Designing a minibinder against RibD

The target is RibD, an enzyme of riboflavin biosynthesis. The binding site combines a helix bearing V287, M291 and H295 with neighbouring loops, but to place these features we first need the chains themselves.

Target sequence: MEHDEVFLARAFELARRGRFTTAPNPNVGCVIVRDGRIVGEGYHQRAGEPHAEVYALRTAGEAARGATAYVTLEPCSHHGRTPPCADALIDVGVARVVAAMPDPNPQVAGRGFYRLQQAGINVRHGLMLPEAEAVNPGFLKRMRTGFPWVRLKLAASLDGRTAMASGESQWITSPEARRDVQRWRAESDAILSTAATVLADDPALTVRWPSLPEDVQAHYPQDRLRQPVRVIIDSANRVTPAHRVAHEEGRTWLARLAPDGLSWPASVEQLQLPAREGPDGAQLDLVVLMMQLGHRQINSLWVEAGAGLSDALLSIGLVDELILYQAPKLLGADARPLCLLPGLQQLNAAPGFTLLDVRQVGPDIRLRLKPGEGV

Starting binder, 72 residues: MRFFDYDYSFFRFLLNNGNIKDFPGYDKDGDGDEEEFIRFMIRMFEYLIKRSKDPRLVRYLKRLLRKLRRFL

In silico complex, binder last:
Amino acid sequence: MEHDEVFLARAFELARRGRFTTAPNPNVGCVIVRDGRIVGEGYHQRAGEPHAEVYALRTAGEAARGATAYVTLEPCSHHGRTPPCADALIDVGVARVVAAMPDPNPQVAGRGFYRLQQAGINVRHGLMLPEAEAVNPGFLKRMRTGFPWVRLKLAASLDGRTAMASGESQWITSPEARRDVQRWRAESDAILSTAATVLADDPALTVRWPSLPEDVQAHYPQDRLRQPVRVIIDSANRVTPAHRVAHEEGRTWLARLAPDGLSWPASVEQLQLPAREGPDGAQLDLVVLMMQLGHRQINSLWVEAGAGLSDALLSIGLVDELILYQAPKLLGADARPLCLLPGLQQLNAAPGFTLLDVRQVGPDIRLRLKPGEGV
Amino acid sequence: MRFFDYDYSFFRFLLNNGNIKDFPGYDKDGDGDEEEFIRFMIRMFEYLIKRSKDPRLVRYLKRLLRKLRRFL
Repeated sequence: MEHDEVFLARAFELARRGRFTTAPNPNVGCVIVRDGRIVGEGYHQRAGEPHAEVYALRTAGEAARGATAYVTLEPCSHHGRTPPCADALIDVGVARVVAAMPDPNPQVAGRGFYRLQQAGINVRHGLMLPEAEAVNPGFLKRMRTGFPWVRLKLAASLDGRTAMASGESQWITSPEARRDVQRWRAESDAILSTAATVLADDPALTVRWPSLPEDVQAHYPQDRLRQPVRVIIDSANRVTPAHRVAHEEGRTWLARLAPDGLSWPASVEQLQLPAREGPDGAQLDLVVLMMQLGHRQINSLWVEAGAGLSDALLSIGLVDELILYQAPKLLGADARPLCLLPGLQQLNAAPGFTLLDVRQVGPDIRLRLKPGEGV
Repeated sequence: MRFFDYDYSFFRFLLNNGNIKDFPGYDKDGDGDEEEFIRFMIRMFEYLIKRSKDPRLVRYLKRLLRKLRRFL
């Protein structure tokens, strides 16, 4: 690992600490180095709070003059709610800036680098790009495509079943797997579910801080806990103000074809979306829903849904990762399958996935999979 | 971005074969935001076309994409 990459790796470690609270802003880390020593460091913690560079410069003080700043993303050059970080670096008198990647927004990409260079600062960028992609997958995807990063959660038996024929499904996977879901909820800007799930289980769809792993709790104070937005697909207006999702901490969006006239708490918003013809009649247009979520600055979406929504999202091409919990149980051919895939007749037409990761979670196996041709 | 203010009504309008210049609120005196929005929607549709396994959706998106490109 070359010298610049050693310090940039530290900046990435810092950046990851913000992954629970910074949305819609990207996770960014910064270290200031003078004479081979870190003299300042910081990370962006929450939208509306200082950028990583500001924290790092505050800690470094006068030692930042003539120093090198290592930052995980191009310093901003435009005015927003805070002054441009490029100007802060110039004003302090850093000699050199090393950034992992340019800003993903094509309208501003390179402008921070240019401003630094015009001030006589040496600029290096375009290193540790895989790490830069990995720390902000949702932000980068939304800036590039307008869609959120979609993680689809499934829980199944060894033989790929999600519920008994009766619908009995609690609990196929272990308490440890259900606690592991809390980390994914906490990292996500929104949770997507359906009216059917709300009617069946009346879930809270919240992050419960005590259920988070100790390593998360160490850097994520309970009094700064953020709840993801709860997005409920409810084409037929079946969810009511009596359901838990209407009263739990955080915001809830009901995705509907038409709003109802009921009295809702201020935390609940009804989103009117168009229909599209589907196999069971007119259904809410999932493409427009995902476009609307991106427009509303949702970078990452955690989907807790049954086979129907899961099949639809996979077919449309909206899923970026599949997170599968497999329990060491067999439920048999009469149980409800993980997927339906109607019309599939040849092996070479089967949807494929690339395996990203395998972990044991209590008695269960967790698989992380990416859809794609590479299978 | 400011042109996302048209997102719901605008998408319904386009999906119903509307011409963008006939959309209420289209800024004919133009600061360039509308072209940028169109280019962004083109990227969104190209992304889905590349990934989708739903041939009816792909066909529909290609039709919308042709309409969007005419506004550039």

At the outset, the binder's second helix lies across target F147, M291 and L318. The loop after it meets target S315 and I316, while the binder's N-terminal segment reaches target P274 and H295. Every structure and outcome here comes from computational prediction, and none has been measured experimentally. Each round mutates the working design, the best so far, and is compared with it.

1. The first mutation is K53R, in the loop after the binder's second helix. K53 makes a backbone-to-backbone hydrogen bond with target S315. Predicted affinity is about the same, and the mutation is not kept. R53 retains that bond, packs against target S315 and P351, and hydrogen-bonds to the backbone of A349. These additions may be too exposed to solvent to count for much.

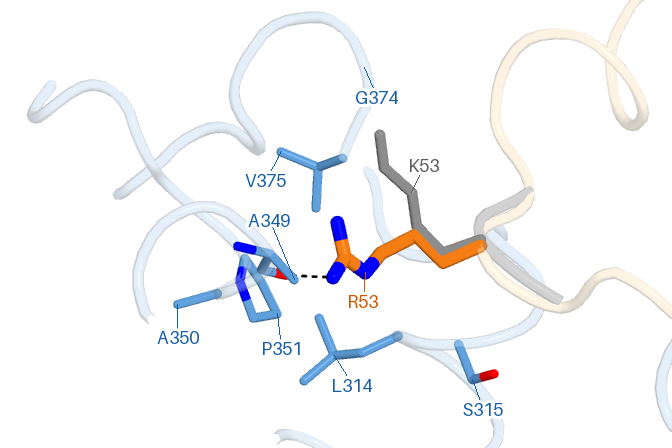
K53R near target S315, A349 and P351, with the old side chain gray, the new one orange and target residues blue. Throughout, dashed lines are the polar contacts of just the one model drawn; some don't hold up in repeat predictions, and the text doesn't count them.

2. This round pairs M44Q with K53R. M44, in the binder's second helix, rests on target G146, F147 and M291, while K53 bonds to the S315 backbone. The pair scores level with the working design, which stays as it is. Q44 still lies against F147 and M291 and adds a hydrogen bond to the target's T145 backbone, while R53 again reaches A349 and P351. Glutamine is about as long as methionine, and its new bond may offset the cost of a polar group on this nonpolar patch.

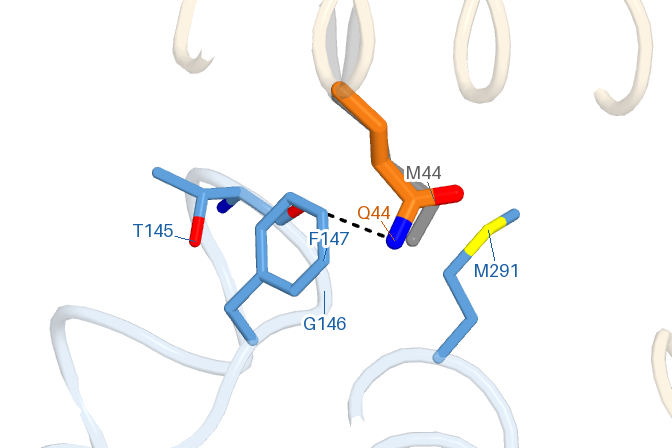
M44Q beside target T145, G146, F147 and M291.

3. Y8L replaces a tyrosine in the binder's N-terminal loop that packs on target Q272, L273 and P274. Predicted binding hardly changes, so Y8 stays. The leucine makes no lasting contact with the target, which suggests that the tyrosine's packing contributes little in this pose.

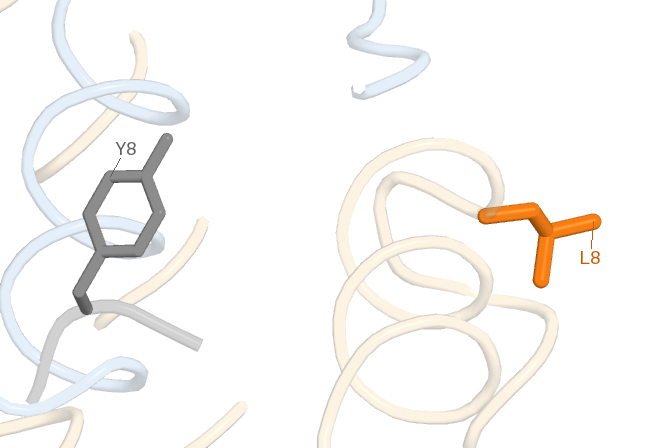
Y8L, with the old binder laid onto the new pose and no target residue close enough to draw.

4. Y8E and F11S remove two aromatic rings together, binder Y8 from the target's Q272 to P274 stretch and binder F11, in the first helix, from target M291. The predicted effect is neutral, and neither mutation is retained. Both new residues lack steady target contacts, but the binder shifts so that its F10 packs on M291 and its D54 forms a salt bridge with target R276. This rearrangement may compensate for the lost rings.

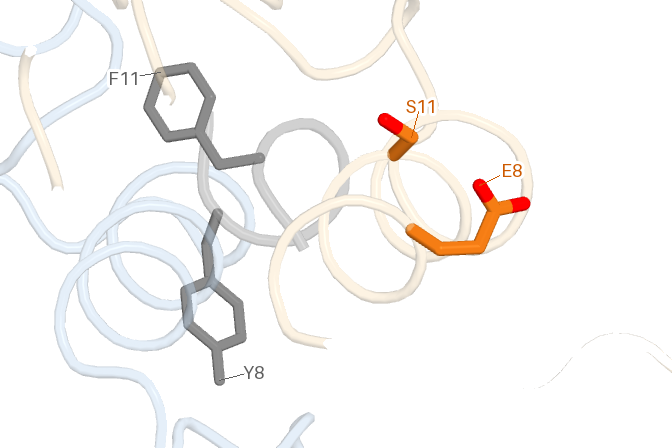
Y8E and F11S, with the old binder laid onto the new pose and no target residue within drawing range.

5. F13H changes a residue in the binder's first helix that has no steady contact with the target. The variant is predicted to bind more tightly and becomes the working design. H13 makes no steady contact either, but the pose changes. Binder Y6 now packs on target R276 and G278, and binder D7 forms a backbone-to-backbone hydrogen bond with target E277. Meanwhile binder F4 loses its bond to H295, Y8 leaves P274, and D54 loses its bond to S315. The gain plausibly comes from the reseated N-terminal loop, although the contacts do not show why histidine favors that arrangement.

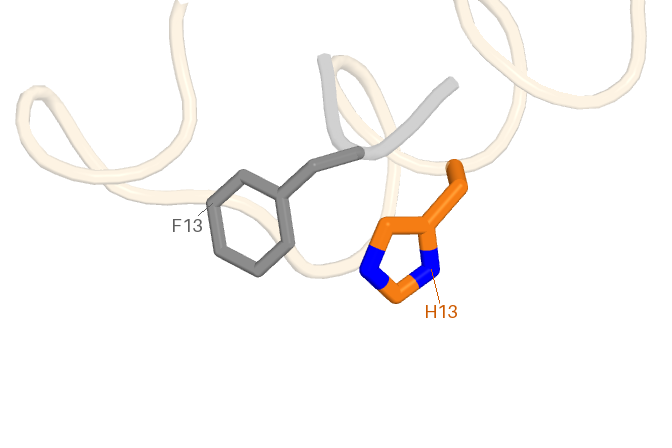
F13H, with the old binder laid onto the new pose and no target residue near enough to show.

6. F40S is combined with K53R. F40, in the binder's second helix, packs on target T145 and G146, and K53 has its backbone bond to S315. Predicted affinity rises, and both mutations join F13H in the working design. S40 has no steady target contact, while R53 keeps the backbone bond, packs on S315 and P351, and hydrogen-bonds to the backbones of A349 and V375. Elsewhere, binder P24 gains contact with target V288 and binder M41 with M291, while binder L48 loses V287. Removing the ring may let the binder settle differently. However, K53R was neutral only on the starting design and F40S is not tested alone, so the credit belongs to the pair.

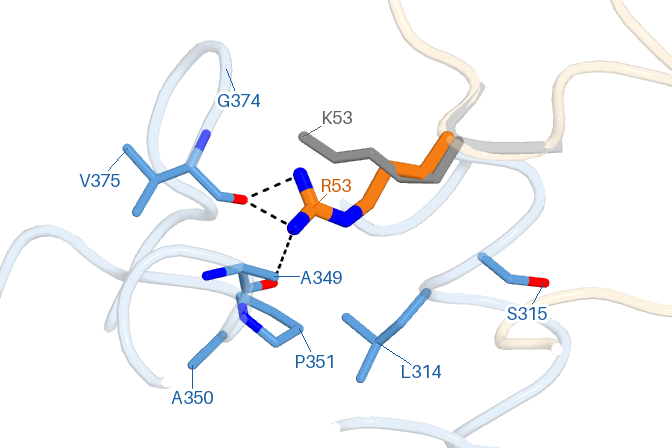
K53R among target S315, A349, P351 and V375.

7. Y8L and M44Q are now applied together. In the working design, Y8 packs on target R276, and M44 on G146, F147, M291 and H295. This variant is a far poorer predicted binder and is set aside. L8 has no steady contact, and Q44 hydrogen-bonds to the G146 backbone and keeps the other packing except with H295. The pose shifts, and binder L48 regains V287, but F4 loses target S315, Y6 loses G278, and D7 loses its bond to E277. Both mutations were tolerated earlier, so the cost probably reflects their combination or the changed background, with its differently seated N-terminal loop. The round cannot assign the loss to either one.

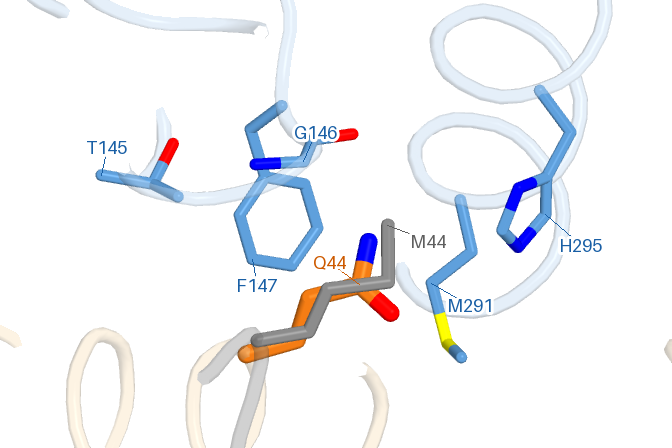
M44Q with target G146, F147, M291 and H295.

8. L61Y puts a larger, aromatic residue in the binder's third helix, where L61 has no steady target contact. Predicted affinity falls sharply, and the leucine is retained. Y61 only grazes target V287, while binder F4 loses S315, Y8 loses R276, and S9 loses its hydrogen bond to the target's A275 backbone. A likely explanation is that the bulky ring disturbs the binder's own packing and displaces its N-terminal segment.

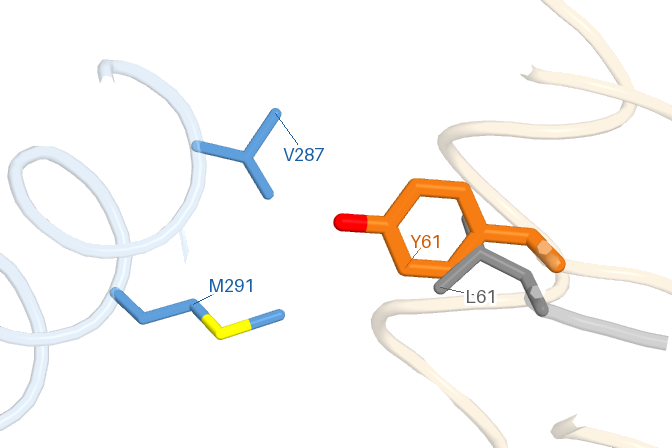
L61Y near target V287 and M291.

9. R2I alters the binder's N-terminal loop, where R2 only brushes target P342 and G343. The variant scores about the same as the working design and is not adopted. I2 brushes the same residues and also L344. Contact this light probably leaves little to choose between a charged and a hydrophobic side chain.

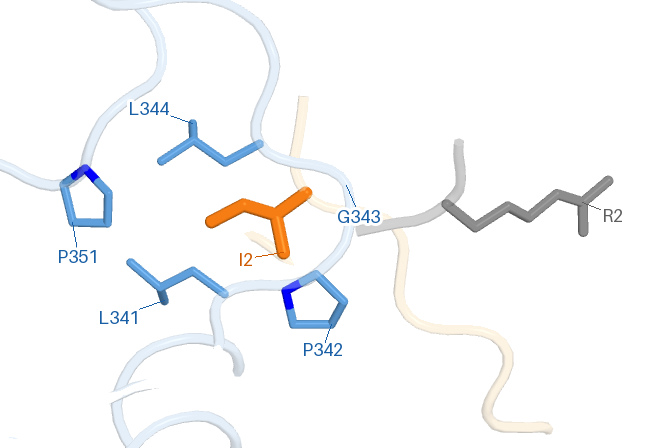
R2I near target P342, G343 and L344, with the old binder laid onto the new pose.

10. This round combines R51H with L61Y. R51, in the binder's second helix, packs on target G317, hydrogen-bonds to the backbones of G317 and V319, and forms a salt bridge with D320. L61 has no steady target contact. The pair is predicted to bind much more weakly, leaving the working design unchanged. H51 keeps only the packing on G317, and Y61 makes glancing contact with V287 and M291. Binder S9 loses its bond to A275, and P24 comes off M291. Histidine, shorter and usually uncharged, is a poor stand-in for arginine's polar network, but L61Y alone already causes a large predicted loss, so the cost of R51H is unresolved.

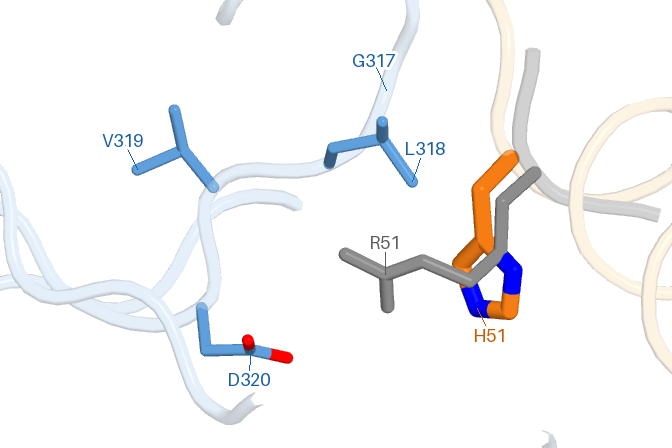
R51H against target G317, L318, V319 and D320.

11. L48N changes a leucine in the binder's second helix that packs on target F147 and L318. The predicted effect is strongly negative, and L48 stays. The variant cannot be placed on the target with confidence, so its contacts cannot be described. Most likely, asparagine fills less of this hydrophobic spot and brings an amide that is costly to bury.

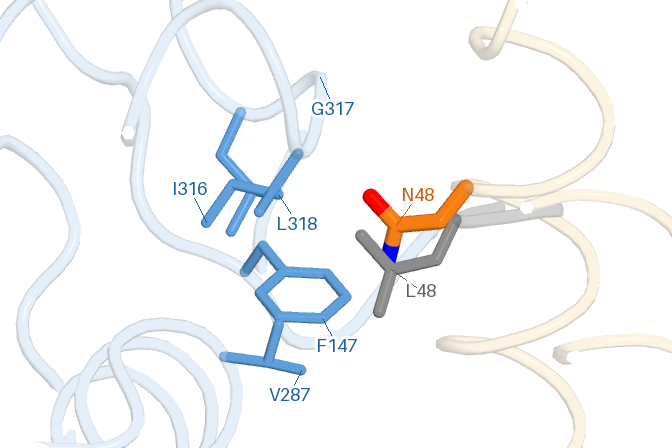
L48N near target F147, V287 and L318, with the variant laid onto the earlier design's pose.

12. R53Q replaces the binder arginine that contacts target S315, A349, P351 and V375. Predicted affinity holds steady, and the working design keeps R53. Q53 retains only the backbone bond to S315. Elsewhere, binder E36 gains packing on target Q107, and S9 loses its bond to A275. As in round 1, the side chain at position 53 seems to matter little, with lysine, arginine and glutamine all supporting the same backbone bond.

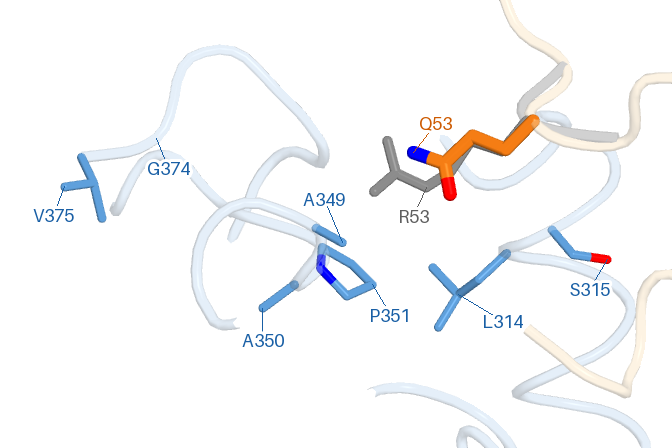
R53Q beside target S315, A349, P351 and V375.

13. D5V changes an aspartate in the binder's N-terminal loop that lightly touches target E277, G278 and P279. The variant is neither a better nor a poorer predicted binder, and it is not carried forward. V5 has no steady contact, and binder F4 loses its packing on S315. Neither lost interaction appears essential in this pose.

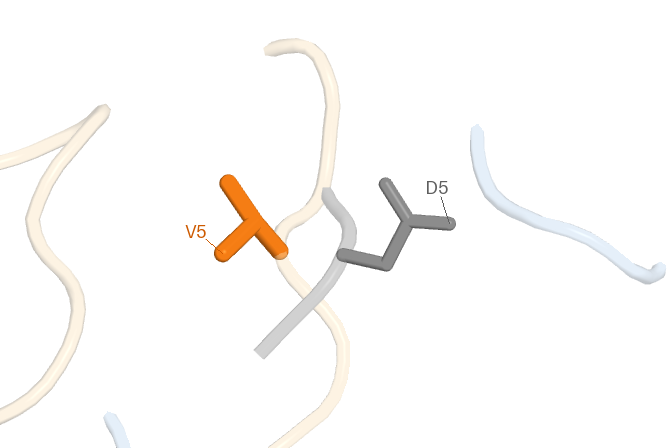
D5V, shown without target residues because none is close enough.

The best design is the one from round 6, carrying F13H, F40S and K53R. It is predicted to bind far more tightly than the starting binder, and its interface is modelled with confidence.

Final binder: MRFFDYDYSFFRHLLNNGNIKDFPGYDKDGDGDEEEFIRSMIRMFEYLIKRSRDPRLVRYLKRLLRKLRRFL

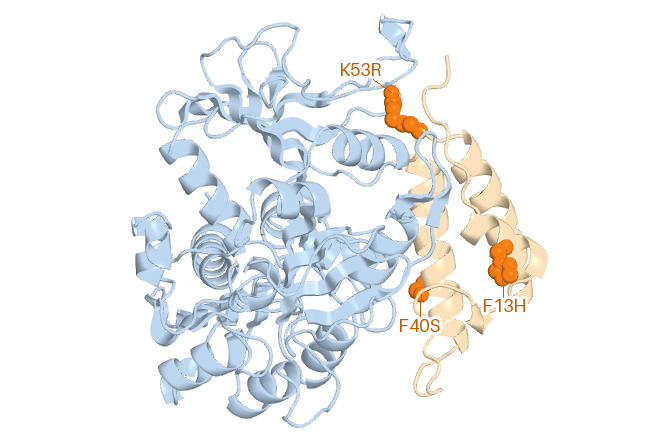
The whole final complex, with the target pale blue, the binder pale orange and the side chains that differ from the start as orange spheres.

The predictions favor a hydrophobic centre on this target. The clearest case is binder L48 against target F147 and L318, where asparagine should be avoided. Around it, binder M44 and Y47 pack on F147, while F11, P24, M41, M44 and F45 gather on M291 and L57 meets V287. Most of these are not tested singly, and F11 and M44 can each be replaced in the starting design without a net predicted loss.

At the polar edge, binder R51 suits target D320 and the nearby backbone, although its separate contribution is unknown. Binder positions 52 and 53 hydrogen-bond to the target backbone around S315, with latitude in the side chain at 53. The favored pose also lays binder residues 6 to 9 along target A275 to G278, and in that setting Y8 and M44 are best not replaced together. Positions 2 and 5 tolerate the hydrophobic residues tried. Finally, residues without steady target contacts still matter: the predictions favor histidine at 13, serine at 40 alongside R53, and leucine rather than tyrosine at 61.